Scientist: How does a nanobody hold on to a surface where greasy side chains lie among acids and an arginine? That is the problem posed by this site on a DUF433 domain-containing protein from Hyphomicrobiales.

The target is: MGVDDVLSQDAAIMSGAVVFRGTRVPVSALFAYLGAGDSLDEFLLDFPTVEREQAETAIRLAGEDLERLVDKRAA

The starting nanobody is: QVQLQESGGGLVQPGGSLRLSCAASGSEFPALSQGWYRQPPGKQREWVATIFVDLDTEYADSVKGRFAISRDNAKNTVYLQMNDLKPEDTAVYYCNAVVGYYKSWGQGTQVTVSS

Predicted starting complex, target first:
Amino acid sequence: MGVDDVLSQDAAIMSGAVVFRGTRVPVSALFAYLGAGDSLDEFLLDFPTVEREQAETAIRLAGEDLERLVDKRAA
Amino acid sequence: QVQLQESGGGLVQPGGSLRLSCAASGSEFPALSQGWYRQPPGKQREWVATIFVDLDTEYADSVKGRFAISRDNAKNTVYLQMNDLKPEDTAVYYCNAVVGYYKSWGQGTQVTVSS
């Protein structure tokens, strides 16, 4: 499952913020919760329009992107 | 960091109305979302309503048509107008804001709907 399957960006939605596809929930809200020490379950409870699979995929993709950023700089 | 303070809770009879306020202060980026949540006695916290930075709103099915969320940008305050209150609306109500990659909760305000 790729980024285009779980996230979207449209200038007409949330002034172009990156949101979970099919919602107005910004992807940064997930990471605000996790960074504060809250569980994924708490995030999904508070933002029920987001599906668990979307959030789990976003977490995996973010980790992969962080690794890519380091790999680019190390070369 | 955004600090949130709720007010406007109290005791009300069934069928009555209350307006809750959530005042925001401190240094902040524009909030991407601000929401109201409630925790009934002995139960898990549940989502009530959200207002987004583009002013679109979403509501839990249990409150649609009775509650209205709004924001006054000049006062940095989010409101929850609660009409036709029922005993099942009894809870501590919390406001929440997501600003960038951070979130904040208010301290809560008690709403009790009882005859």

Colleague: It has to cover the oily parts without leaving buried polar groups unpaired. All the structures and outcomes here are computed predictions, untested by experiment. Numbering runs sequentially along each chain, with no antibody scheme, and each mutant is compared with the baseline, the best design so far.

Scientist: Binder F52, in CDR2, rests against target M14, R24 and V25, while G100, in CDR3, makes a backbone hydrogen bond to target S28. What happens to binding with F52I/G100S?

Colleague: It is predicted to deteriorate, and no reliable pose emerges. Losing the aromatic ring or glycine's flexibility could be responsible, but the two can't be separated.

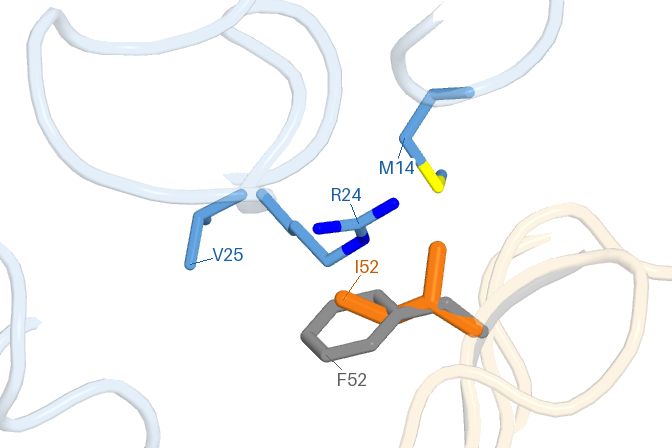
F52I overlaid on the baseline pose near target M14, R24 and V25, with the old side chain gray, the new one orange and target residues blue. The close-ups each come from a single predicted structure, whose polar contacts are dashed; a bond that most other predictions lack is treated as absent in the text.

Scientist: Binder K103, in CDR3, lies against target Y33 and forms a salt bridge with target D38. Does K103L reduce the predicted affinity?

Colleague: No, it leaves it about as is, and the baseline stays. Leucine meets target A32, Y33 and A36, and the framework contacts shift. Nonpolar packing may offset the lost charge pair.

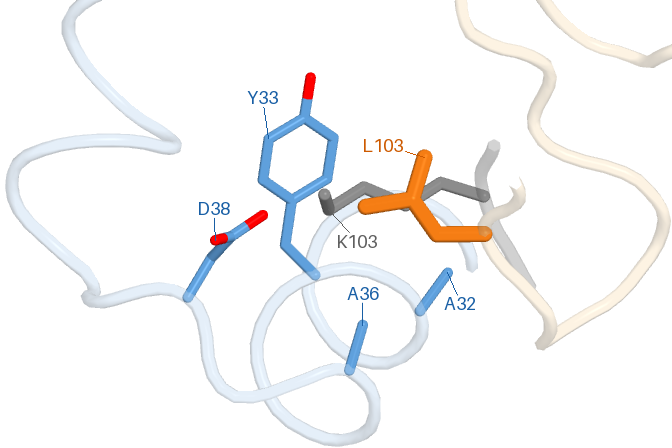
K103L beside target A32, Y33, A36 and D38.

Scientist: Binder D56, in CDR2, forms a salt bridge with target R24, and N96, in CDR3, grazes target Y33. True or false: D56N/N96D makes a weaker binder.

Colleague: True, it is predicted to be weaker, with no trustworthy pose to inspect. One mutation removes a charge, and the other adds one near an acidic stretch of the target, so repulsion is possible but unproven.

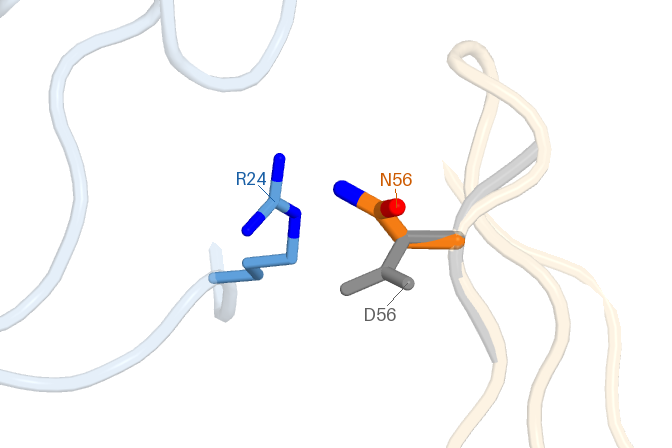
D56N overlaid on the baseline pose near target R24.

Scientist: Binder V53, in CDR2, leans on target M14. With V53S, is binding tightened or loosened?

Colleague: Seemingly neither, in the prediction, so valine stays. Serine only brushes that methionine, suggesting that this contact contributes little.

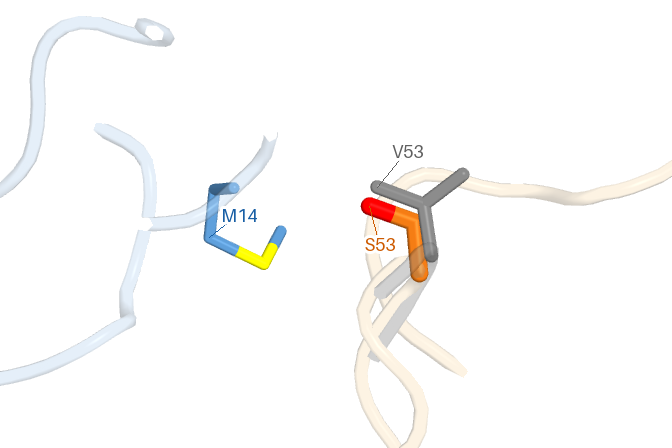
V53S beside target M14.

Scientist: Binder D56 still pairs with target R24, and V98, in CDR3, sits against target A29. Is binding impaired by D56A/V98I?

Colleague: Not at all; predicted binding is greatly enhanced, and this becomes the baseline. A56 still touches target R24 without the salt bridge, and I98 reaches target F47 as well as A29, although binder F52 leaves target V25. Isoleucine's extra carbon may fill a hydrophobic gap, and binder D54 already pairs with the arginine, perhaps making a second acid dispensable. Neither mutation can take the credit alone.

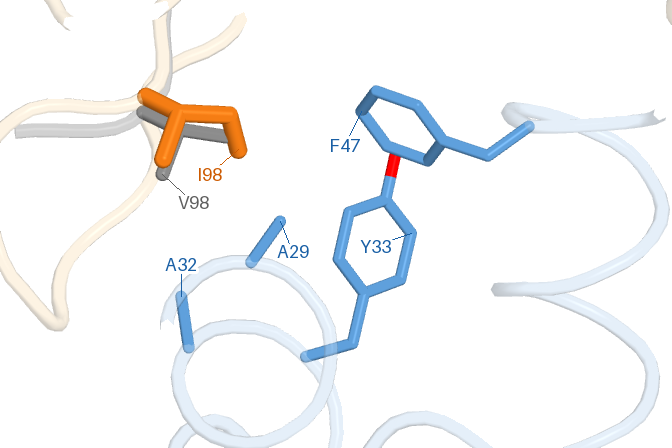
V98I among target A29, A32, Y33 and F47.

Scientist: Binder N96 has just a glancing contact with target Y33. What happens to binding with N96F?

Colleague: It is expected to deteriorate sharply. The ring hardly engages target Y33 and F47, while binder Y37 loses its packing and hydrogen bond to target D46, which binder W47 takes over. The bulk may shift how the framework sits.

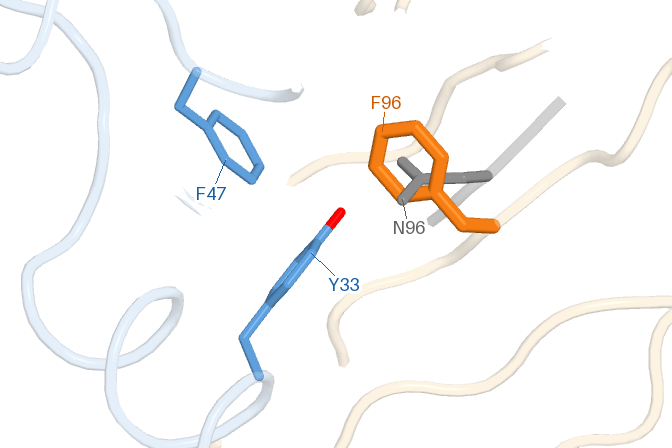
N96F near target Y33 and F47.

Scientist: Binder A56 touches target R24, and Y101, in CDR3, lies across target S28 and F31. Does A56V/Y101N reduce the predicted affinity?

Colleague: Yes, it reduces it. V56 keeps the arginine contact, but N101 merely skims target A32. Lost aromatic packing is the likelier cause, though this pair doesn't isolate it.

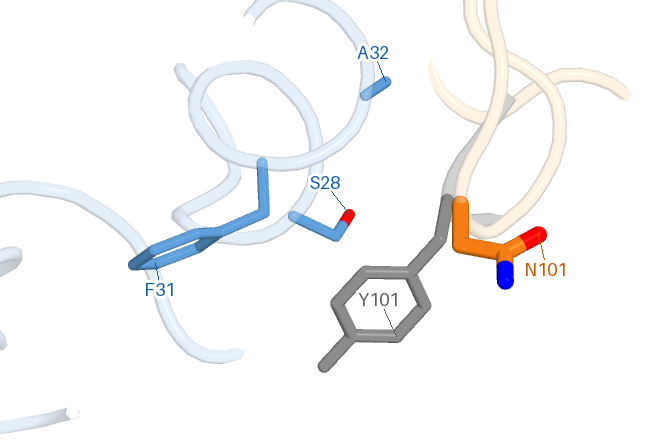
Y101N near target S28, F31 and A32.

Scientist: Binder G100 hydrogen-bonds to target S28, and Y101 covers target S28 and F31. True or false: G100L/Y101H weakens binding.

Colleague: True, modelled binding becomes much weaker. L100 loses the hydrogen bond and only grazes target S28 and A32, while H101 keeps target S28 but loses F31. Leucine may distort the loop, and the smaller ring may cover too little.

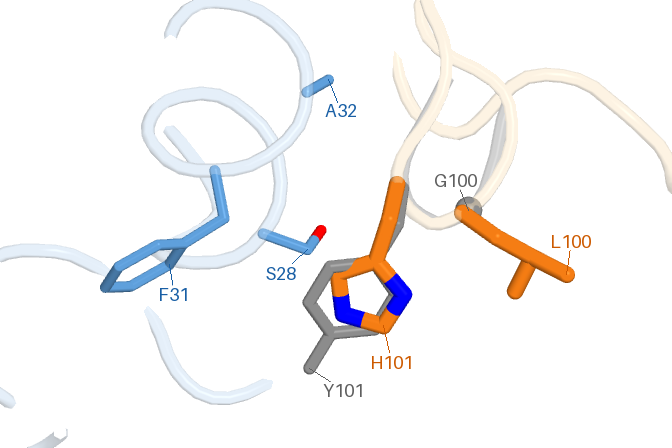
G100L/Y101H near target S28, F31 and A32.

Scientist: Binder E58, in CDR2, lightly touches target R24 and T49. With E58D, is binding tightened or loosened?

Colleague: Loosened, by the look of the prediction. Aspartate retains only the faint contact with target T49. The shorter side chain may hold its charge too far from the arginine.

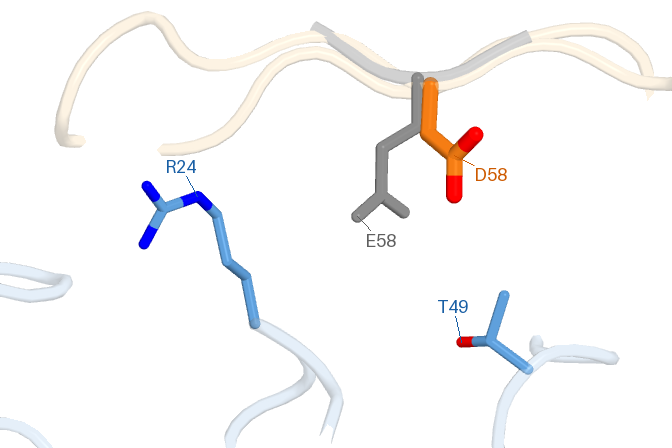
E58D near target R24 and T49.

Scientist: Back to binder N96, at the edge of target Y33. Is binding impaired by N96I?

Colleague: Yes, computed binding is impaired. Isoleucine scarcely meets target Y33 and D46. Binder I98 trades target F47 for A32 and Y33, and binder W105 loses target D46. A branched, nonpolar side chain here seems to unsettle its neighbours.

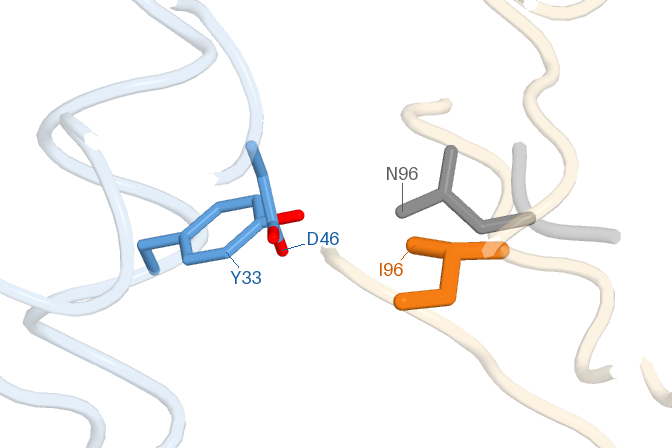
N96I near target Y33 and D46.

Scientist: Binder S33, in CDR1, just reaches target F47. What happens to binding with S33T?

Colleague: It is predicted to improve, and S33T joins D56A/V98I in the baseline. Threonine settles against target P26, and binder I98 gains target Y33. The added methyl group probably fills space while preserving the hydroxyl.

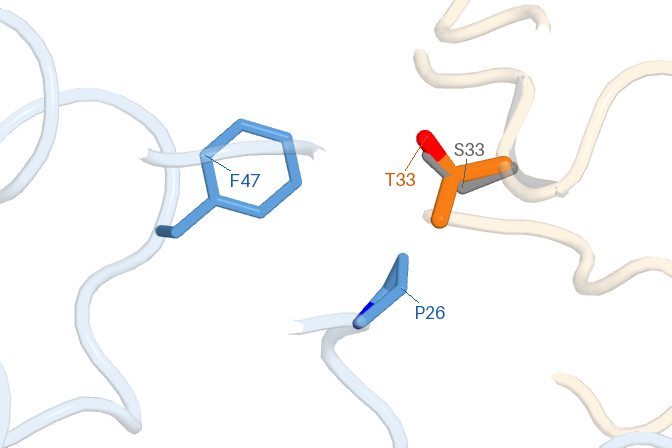
S33T near target P26 and F47.

Scientist: In this baseline, binder N96 still only brushes target Y33. Does N96S reduce the predicted affinity?

Colleague: Yes, greatly. Serine makes no lasting contact with the target, but losing so faint a touch doesn't explain so large an effect. Asparagine may help shape the binder's own loop.

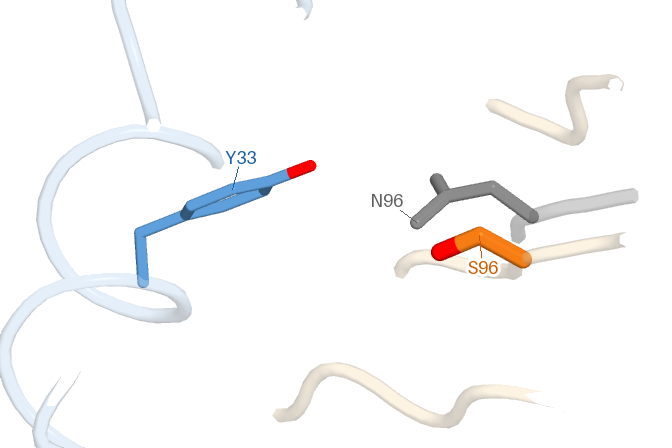
N96S near target Y33.

Scientist: Binder D54, in CDR2, rests on target M14, hydrogen-bonds to its backbone and pairs with target R24. Binder I98 contacts target A29, Y33 and F47. True or false: D54F/I98N weakens binding.

Colleague: True, it is predicted to be far weaker, with no dependable pose. Phenylalanine can't supply aspartate's polar bonds, and asparagine would put an amide into a greasy patch. Either could do the damage.

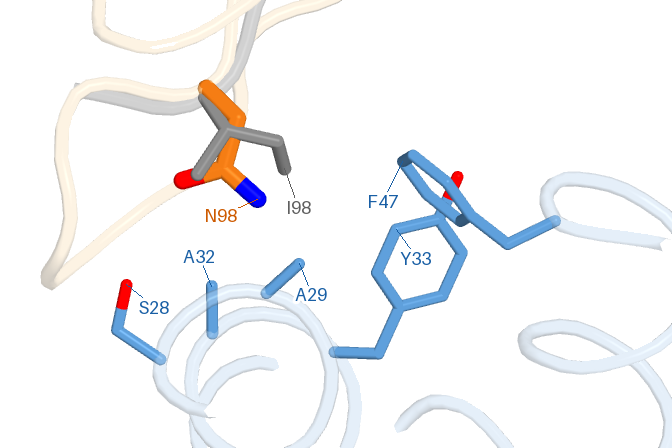
I98N overlaid on the baseline pose near target S28, A29, A32, Y33 and F47.

Scientist: Binder Y101 lies over target S28 and F31. With Y101S alone, is binding tightened or loosened?

Colleague: Loosened, as modelled. Serine gives up both contacts and just grazes target A32. With the position isolated, the case for a large ring there is stronger.

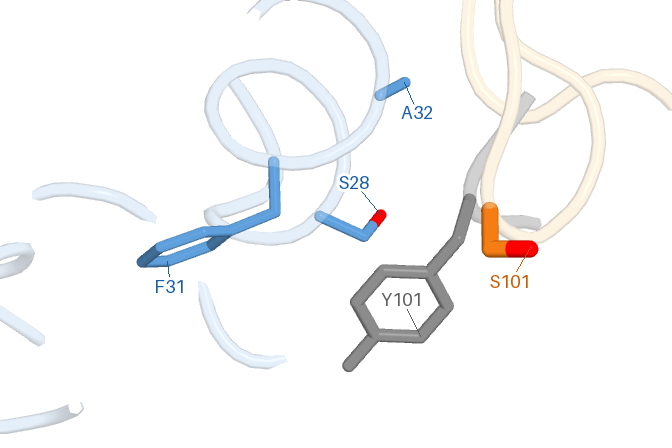
Y101S near target S28, F31 and A32.

Scientist: Binder L32, in CDR1, rests on target P26, and G100 has its backbone bond to target S28. Is binding impaired by L32V/G100L?

Colleague: Yes, predicted binding is severely impaired. V32 still meets the proline, but L100 again loses the hydrogen bond, and binder Y37 and R45 lose their polar bonds to target D46. The binder may sit differently, though neither mutation can be singled out.

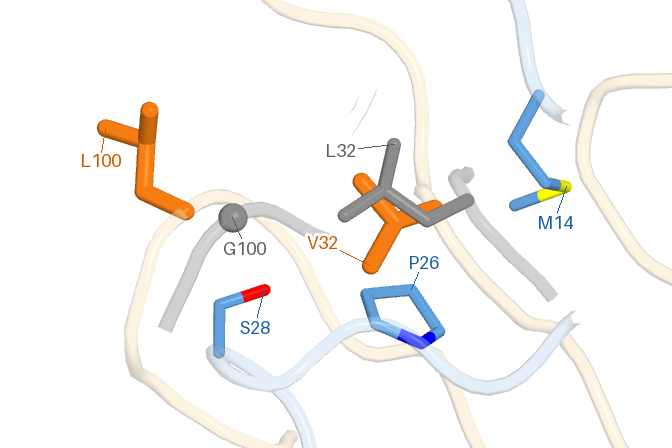
L32V/G100L near target M14, P26 and S28.

Scientist: Binder N96 skims target Y33, while I98 sits among target A29, Y33 and F47. What happens to binding with N96W/I98V?

Colleague: It is expected to deteriorate greatly. Tryptophan does press against target D46 and F47, but V98 loses target F47, binder L32 and T33 both leave target P26, and binder Y37 loses its hydrogen bond. The big ring may prop the interface open, and the shorter valine may add to the cost.

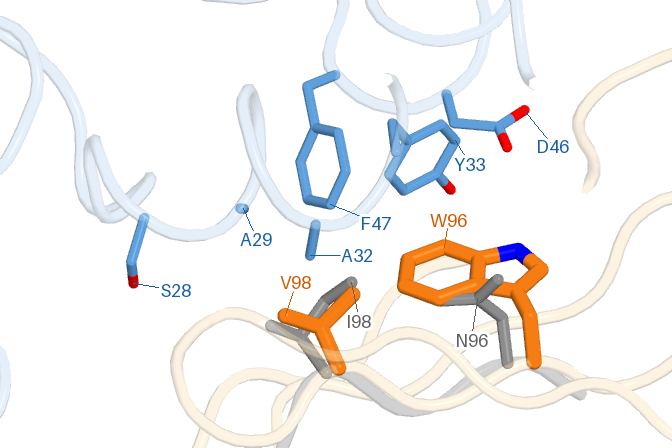
N96W/I98V among target S28, A29, A32, Y33, D46 and F47.

Scientist: Binder L32 contacts target P26, and Y102, in CDR3, hardly reaches target A32. Does L32V/Y102F reduce the predicted affinity?

Colleague: Yes, by a lot. Both new residues keep those contacts, so the contacts don't explain it. Both mutants carrying L32V fare very poorly, which casts suspicion on it, but it never appears alone.

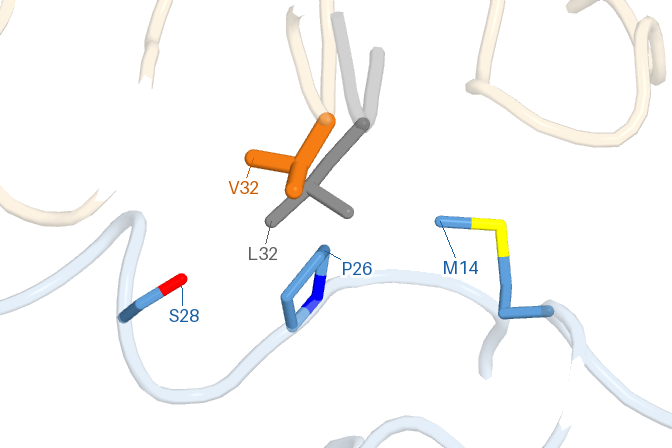
L32V near target M14, P26 and S28.

Scientist: Which design comes out best overall?

Colleague: The one carrying S33T/D56A/V98I. It is predicted to bind far better than the starting nanobody, with a confidently modelled interface.

Its sequence is: QVQLQESGGGLVQPGGSLRLSCAASGSEFPALTQGWYRQPPGKQREWVATIFVDLATEYADSVKGRFAISRDNAKNTVYLQMNDLKPEDTAVYYCNAIVGYYKSWGQGTQVTVSS

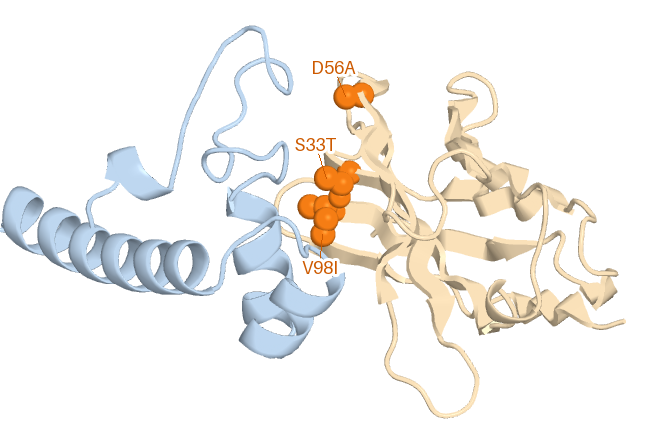
The whole final complex, with the target pale blue, the binder pale orange and the side chains changed by S33T/D56A/V98I as orange spheres.

Scientist: So what does this target want from a binder?

Colleague: The predictions favor a close fit from modest side chains: binder T33 alongside L32 on target P26, and I98 against target A29, Y33 and F47, in company with a small, neutral A56 at target R24. They also favor keeping aromatic rings at binder 101, over target S28 and F31, and, less certainly, at 52, over target M14 and R24.

Polar contacts surround that packing. Binder D54 engages target R24 and the M14 backbone, and G100 bonds to target S28, although neither is changed alone. In the unmutated framework, binder Y37, R45 and W105 gather around target D46, while binder Q44 and W47 meet target L45 and P48. There is some freedom elsewhere, since binder 53 tolerates serine and 103 tolerates leucine.

The predictions argue against shortening binder E58, cutting Y101 down to a small polar residue, or replacing N96, where smaller, branched and aromatic substitutes all fare worse. Paired mutations also warn against bulk at binder 100, a polar residue at 98, a greasy one at 54 and valine at 32. As binder N96 and E58 show, a residue that hardly meets the target can still matter to predicted binding.